# Side-chain substitutions in a nanobody against a phage tail assembly protein

The surface that the nanobody covers on this phage tail assembly protein from Enterobacteriaceae is largely helical, with acidic and basic side chains interspersed among small nonpolar patches. The structures and binding effects described here, however reasonable they look, are computed predictions and have not been measured.

Target sequence: MSFPDNKIEITLDFPYTTLAGVEIEKIVMRSPTVRDRLLRKKDKRDDMEADIHMIANMCGLESEDLMNMEGCDYLRLERQFNVFLTPVIARKKAKS

Starting nanobody (VHH) sequence: EVQLVESGGGLVQAGGSLRLSCVASGITVSTAALAWYRQPPGNERDWVATIDRFEILYADSVKGRFTVSRDNAKNTLYLQMNSLEPEDTATYYCWDLRRDIWGQGTLVTVSS

Predicted starting complex, target first:
Amino acid sequence: MSFPDNKIEITLDFPYTTLAGVEIEKIVMRSPTVRDRLLRKKDKRDDMEADIHMIANMCGLESEDLMNMEGCDYLRLERQFNVFLTPVIARKKAKS
Amino acid sequence: EVQLVESGGGLVQAGGSLRLSCVASGITVSTAALAWYRQPPGNERDWVATIDRFEILYADSVKGRFTVSRDNAKNTLYLQMNSLEPEDTATYYCWDLRRDIWGQGTLVTVSS
């Protein structure tokens, strides 16, 4: 029996180069932990900035690393974040 | 500060309808990821539906009977409940997924 998958690999539609010069083609995004949820709740930034910061950390990146990402690819990360917070049965329906 | 306030609960006969409201402040309903949960008496909270800017998902037990919608001008999330059954009796909660913020809940009682 395998454990449930708590991370996912997303191949970007539009690979890009970060401001630090790192090329990114694929993102490995982990599900949020209790610590992630707590930090988001305490984050006083604008909602968009706070969401980007949390999503970046779940991807092992900094907010600045997402600045050159195409918006459509960012929205795929945002959708995946929401999926991680839904019941497992609902996740299967979202994928279809 | 972010606040969610549910209303519209009450007593209704089986087969009837109710519309619940969740008025939001401090967030924008049109872009938020929001959910309806319910807690039947003596039981844990059960997922009812989730809405975000990508899709709306429903639990199998309510599919076809419940409809989620938004009114962006009023910054309000709705749950239209039709063909109500006694099993739908519960306190209904609005939840912001990303911010982990719950409303106070609104009680729905469906009598047979």

Residues are numbered sequentially along each chain, without an antibody numbering scheme. In the starting model, the binder's CDR2 lies against the target's L75, E78, R79 and N82, while CDR3 reaches the target's R37, D47, D51, F81 and L85. The binder's framework adds contacts with the target's P87, A90 and K93. Each step makes one substitution in the running best and is compared with it.

## 1. W95->Q

The predicted interaction made by the W95->Q variant gains strength over the running best. In the binder's CDR3, W95 only grazes the target's R37 and L85, and the smaller, polar glutamine grazes R37 alone.

The larger changes occur elsewhere. The binder's framework residue Y37 now meets the target's P87, and its W47 reaches the target's I89 and K93. The binder's K63 no longer sits near the like-charged K93, although its R98 gives up a backbone hydrogen bond to the target's R37. Removing the bulky ring may let the framework settle more closely. Q95 is carried forward.

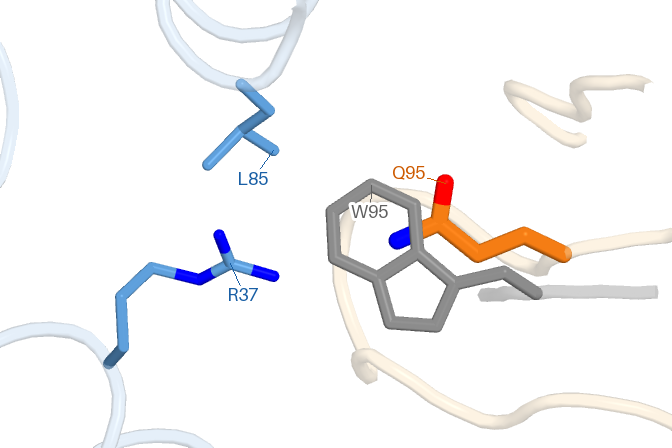
W95->Q near the target's R37 and L85, with the old side chain in gray, the new one in orange and target residues in blue. Each close-up shows one of several predicted models, with close polar atoms joined by dashes; only those that persist from model to model count as bonds in the text.

## 2. R98->Y

The R98->Y variant is built from the running best, and toward the target it is predicted to be much the weaker binder. R98, in CDR3, forms salt bridges with the target's D51 and E78, hydrogen-bonds to N82 and lies against E78, F81 and L85. The tyrosine variant has no reliable modelled placement. A rigid, neutral ring probably cannot replace a flexible cation beside these acids, and R98 stays.

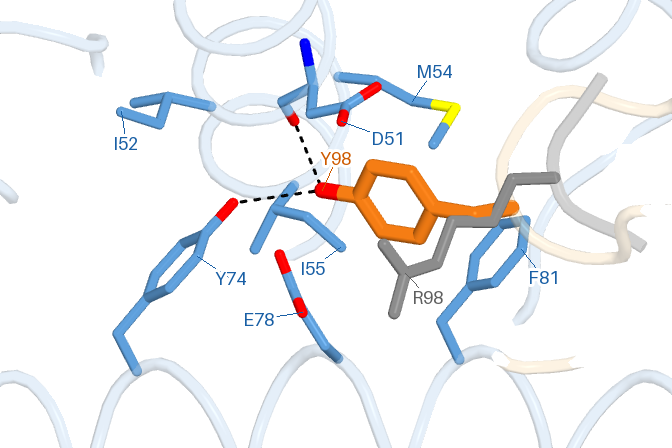
R98->Y, with target residues including D51, M54, E78 and F81.

## 3. E55->F

In summary, E55->F is a large setback for predicted binding. E55, in the binder's CDR2, makes a salt bridge with the target's R79. Phenylalanine cannot supply that pairing, but the variant's position on the target is too uncertain to show whether this accounts for the loss. The substitution is set aside.

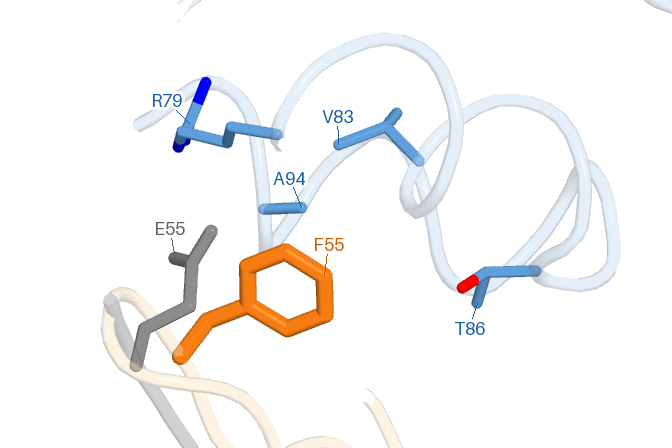
E55->F beside the target's R79, V83, T86 and A94.

## 4. R98->E

R98->E, applied to this binder, is predicted to yield a far looser binder of the target. No dependable complex emerges, so new contacts cannot be assigned. Charge repulsion is a likely cause, since a carboxylate replaces the group that pairs with the target's D51 and E78. Arginine is retained.

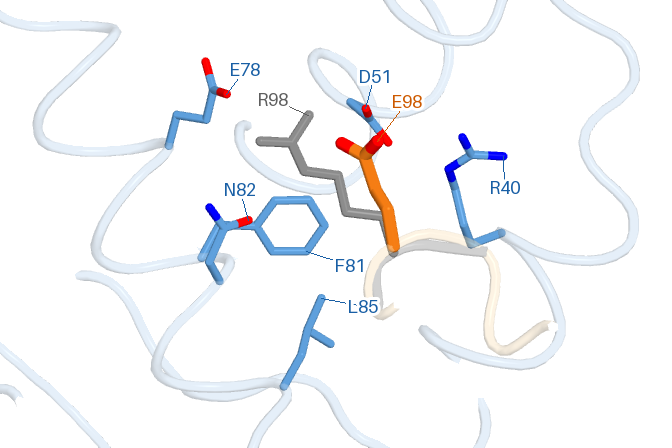
R98->E laid onto the earlier design's pose, with the target's R40, D51, E78, F81, N82 and L85.

## 5. E55->R

The modelled interaction made by the E55->R variant loses strength against the running best. The salt bridge to the target's R79 gives way to a close approach of positive charges, which presumably repel. The binder's D52 gains contact with the target's N82, but its A33, W47 and L57 lose their respective contacts with the target's N82, K93 and A94. The running best is unchanged.

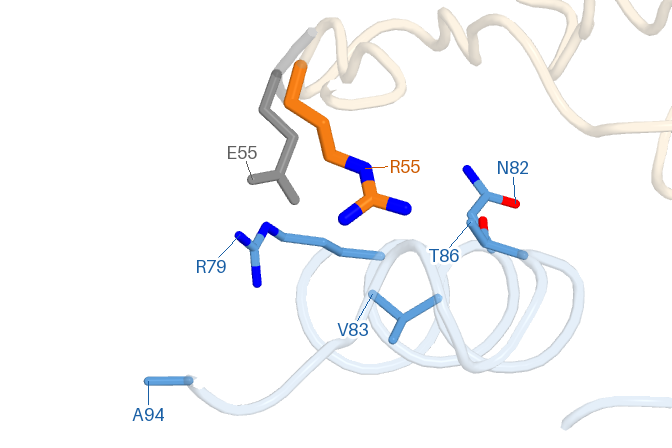
E55->R with the target's R79, N82, V83, T86 and A94.

## 6. R98->S

Built from the running best, the R98->S variant is expected to be by far the weaker binder. It cannot be placed on the target with any certainty. Serine has neither the charge to pair with the target's D51 and E78 nor the length to lie along F81 and L85. As it adds no bulk or opposing charge, the result suggests that losing arginine's contributions is costly in itself. R98 remains.

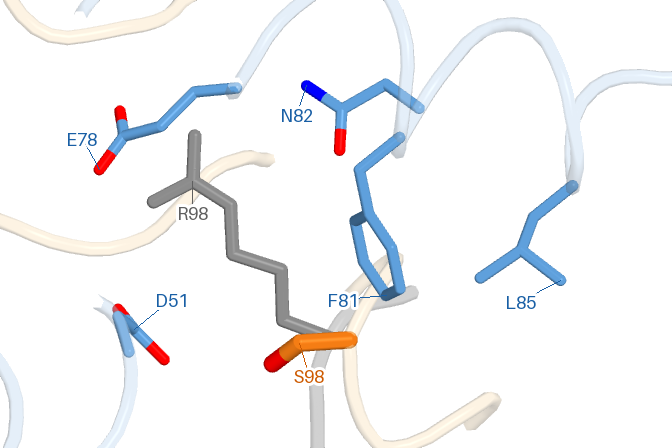
R98->S facing the target's D51, E78, F81, N82 and L85.

## 7. L97->V

For L97->V, the computed result is a setback. In CDR3, L97 makes a backbone hydrogen bond to the target's R37 and rests against L85 and T86. Valine keeps the hydrogen bond and the L85 contact but no longer reaches T86. The binder's A33, Y37 and W47 also lose touch with the target's N82, P87 and K93, respectively. Leucine's extra length appears to help seat the binder, and it is kept.

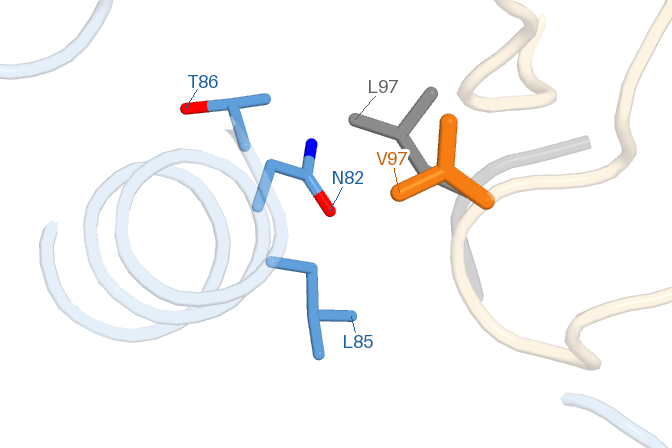
L97->V next to the target's N82, L85 and T86.

## 8. F54->V

Applied to this binder, F54->V yields a much looser predicted complex. The ring of F54, in CDR2, lies across the target's L75, E78 and R79, where a leucine and the hydrocarbon stems of charged residues can offer a nonpolar surface. The valine variant gives no trustworthy arrangement on the target, plausibly because a short, branched side chain cannot cover this patch. F54 stays.

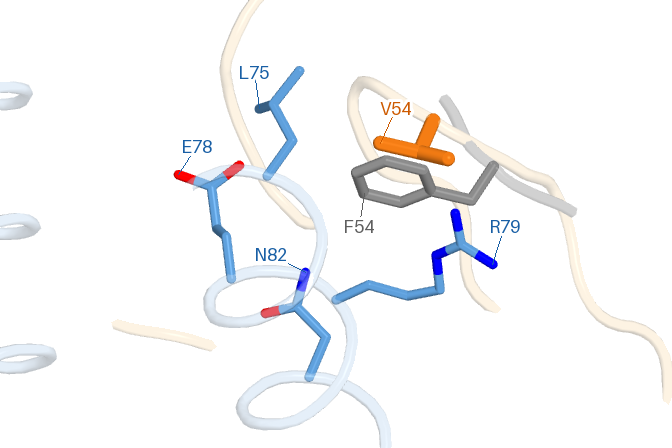
F54->V with the target's L75, E78, R79 and N82.

## 9. R99->I

The interaction made by the R99->I variant is predicted to lose strength against the running best. R99, in CDR3, touches the target's D47 and forms a salt bridge with it, while lying near the like-charged R40. Isoleucine leans on the target's R40 and K41 instead. Elsewhere, the binder's D52 gains contact with the target's N82, and its Y37 parts from the target's P87. The salt bridge seems worth more than relief from the nearby positive charge, and R99 is retained.

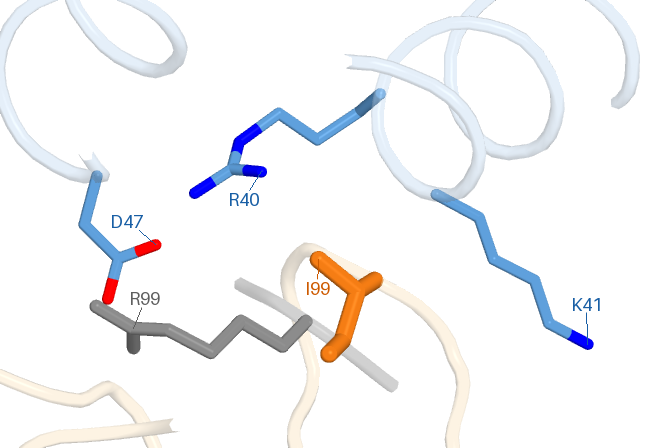
R99->I among the target's R40, K41 and D47.

## 10. R98->D

The R98->D variant is built from the running best and is computed to be much the weaker binder. Its placement on the target is unresolved. Like glutamate, aspartate would bring negative charge toward the target's D51 and E78, and its short chain would offer little to F81 and L85. The substitution is dropped.

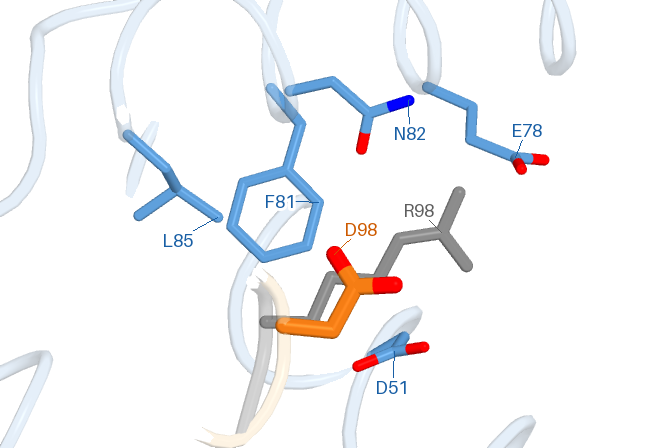
R98->D laid onto the earlier design's pose, with the target's D51, E78, F81, N82 and L85.

## 11. D52->N

In summary, D52->N is a predicted improvement. In CDR2, D52 hydrogen-bonds to the target's N82, whereas the similarly sized but neutral asparagine simply rests against it. The binder's R53 gains close contact with the target's E78, while its R98 loses both packing and a salt bridge there and comes up against the target's positively charged R40.

These exchanges do not clearly explain the gain. One possibility is that an amide is easier than a carboxylate to withdraw from water at the interface. N52 is carried forward.

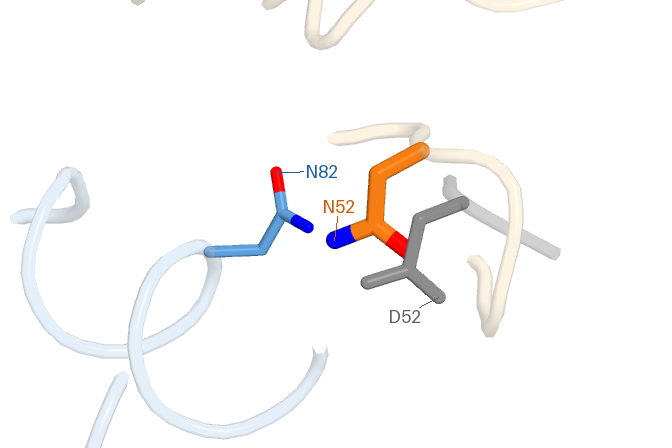
D52->N beside the target's N82.

## 12. Q95->W

Q95->W, applied to this binder, yields a looser binder in the model. Neither side chain holds a persistent contact with the target, but restoring tryptophan costs the contact between the binder's Y37 and the target's P87. This mirrors step 1 and supports an indirect effect on how the framework sits. Q95 stays.

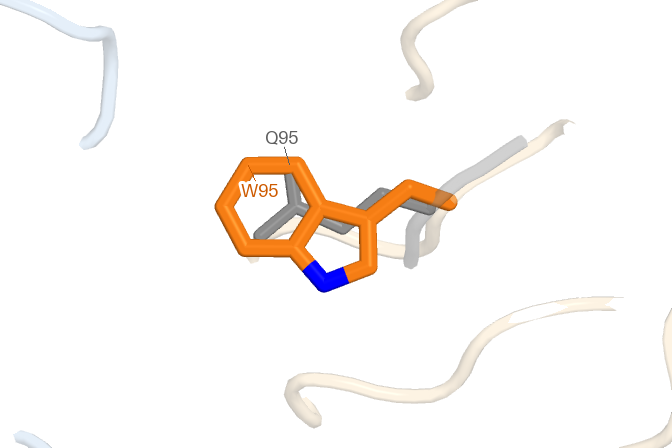
Q95->W, with no target residue close enough to be drawn.

## 13. E55->F

The predicted interaction made by the E55->F variant gains strength over the running best. The salt bridge to the target's R79 is exchanged for broad contact with R79, N82, V83 and A94, a partly nonpolar surface that suits an aromatic ring.

The same substitution is a large setback in step 3, and the two backgrounds differ only in D52->N. The value of F55 therefore depends on the binder's residue 52, perhaps because a neutral side chain there lets CDR2 seat without the salt bridge. F55 is carried forward.

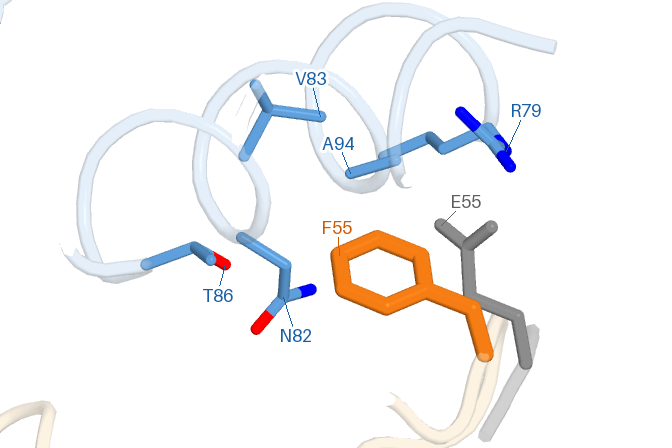
E55->F with the target's R79, N82, V83, T86 and A94.

## 14. R98->K

The R98->K variant is built from the running best, and toward the target it is predicted to be the stronger binder. In the current model, R98 lies against the target's D51 and F81 and forms salt bridges with D51 and, once again, E78. Lysine preserves the D51 and F81 interactions, lacks the bridge to E78 and sits near the target's R40.

Unlike the other replacements tried here, lysine keeps a positive charge on a long, flexible chain, which probably explains why it is tolerated. The contacts do not show why it surpasses arginine. K98 is carried forward.

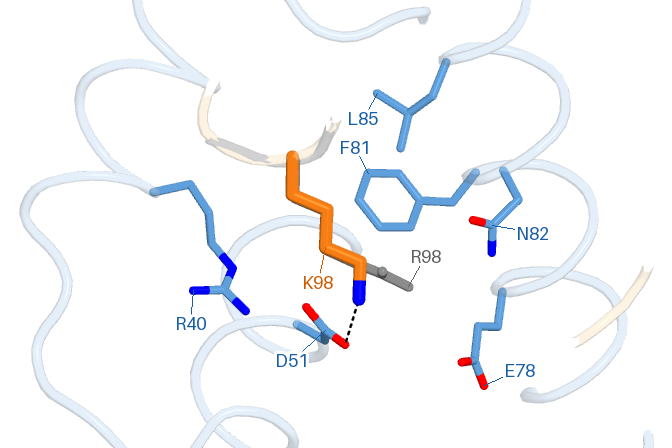
R98->K among the target's R40, D51, E78, F81, N82 and L85.

## 15. R99->H

R99->H amounts to a setback in predicted binding. R99 now lies along the target's R40 and K41 while pairing with D47. The shorter, mostly neutral histidine trades these contacts for a hydrogen bond to R40. The binder's Y58 gains a backbone hydrogen bond to the target's K93, and its K98 is no longer close to R40, but this does not compensate. As with isoleucine, losing the D47 salt bridge is the likely cost, and R99 stays.

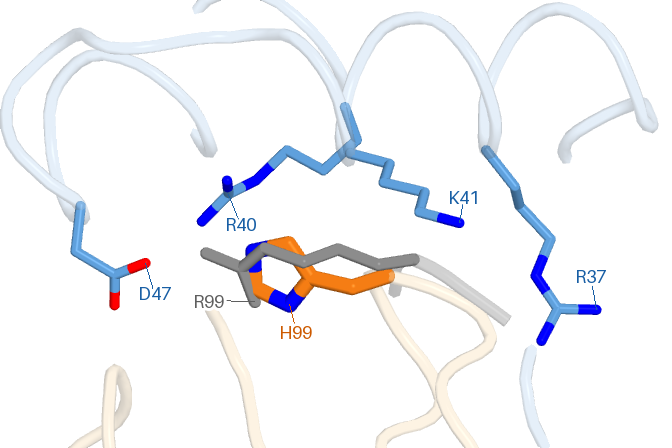
R99->H with the target's R37, R40, K41 and D47.

## 16. Y58->L

Y58->L, applied to this binder, yields a binder predicted to be about equivalent to the running best. Either side chain at this CDR2 position only brushes the target's K93, so the ring appears to contribute little to the interface. Y58 is retained.

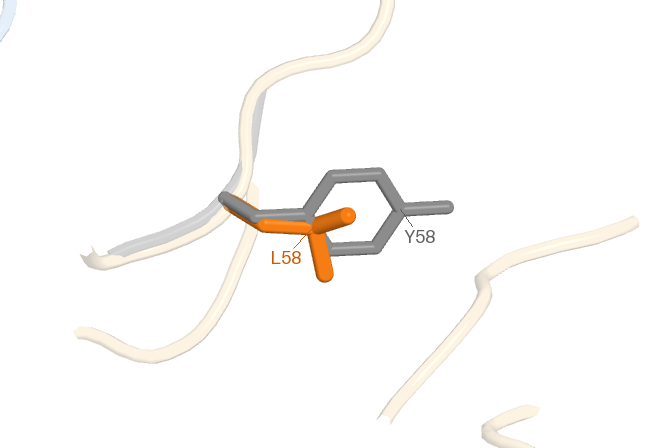
Y58->L, with no target residue near enough to appear.

## 17. F55->Y

The modelled interaction made by the F55->Y variant roughly keeps the strength of the running best. Tyrosine still lies against the target's R79, V83 and A94, and it hydrogen-bonds to T86 and to the backbone of N82 and V83. The binder's K98 also gains contact with the target's R40. The new hydrogen bonds may only repay the cost of taking the hydroxyl out of water. F55 is retained.

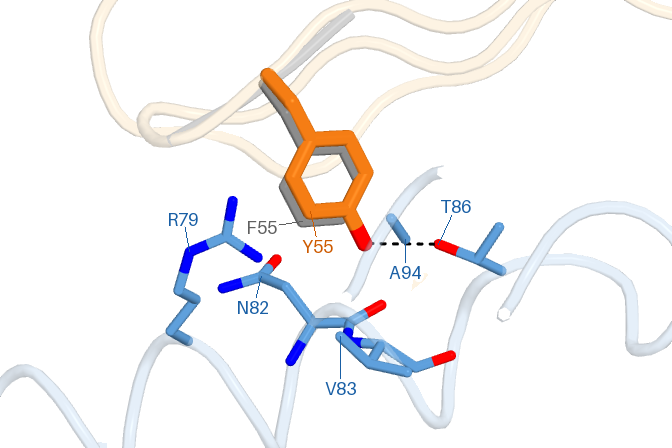
F55->Y beside the target's R79, N82, V83, T86 and A94.

## The resulting design and what the target favors

The best design overall is that of step 14, which combines W95->Q, D52->N, E55->F and R98->K. It is predicted to bind far better than the starting nanobody, and its interface is modelled with confidence.

Final sequence: EVQLVESGGGLVQAGGSLRLSCVASGITVSTAALAWYRQPPGNERDWVATINRFFILYADSVKGRFTVSRDNAKNTLYLQMNSLEPEDTATYYCQDLKRDIWGQGTLVTVSS

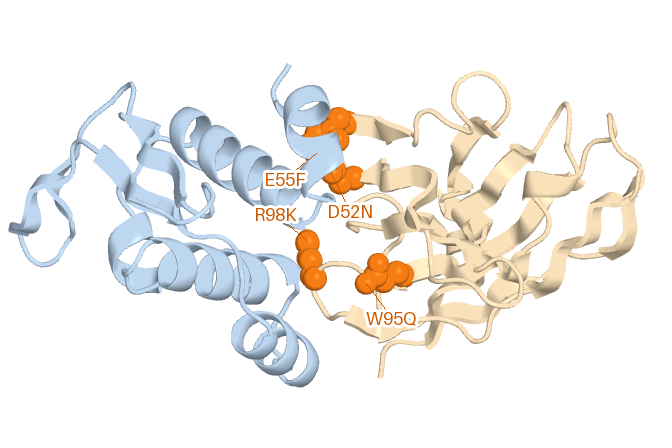
The whole final complex, with the target in pale blue, the binder in pale orange and the side chains that differ from the start as orange spheres.

In CDR2, the predictions favor aromatic coverage of the target's helical surface: phenylalanine at binder position 54 over L75, E78 and R79, and phenylalanine or tyrosine at 55 over R79, V83 and A94. Neutral asparagine is preferred at 52, and F55 helps only in its company. The binder's R53 pairs with the target's E78, although no step tests it.

In CDR3, they favor long, positive side chains facing the target's acids, with lysine ahead of arginine at binder position 98 for D51, and arginine at 99 for D47. Leucine suits position 97 beside the target's L85, and glutamine is preferred to tryptophan at 95. Further untested contacts join the binder's D100 and I101 to the target's R37 and K41, and its W47, L57 and D60 to the target's stretch from P87 to A94.

The largest predicted losses mark what most to avoid in the binder: an acidic or neutral side chain at 98, a small one such as valine at 54, and F55 alongside D52. The predictions also disfavor a positive charge at 55, a shortened side chain at 97, and replacements at 99 that give up the salt bridge to the target's D47.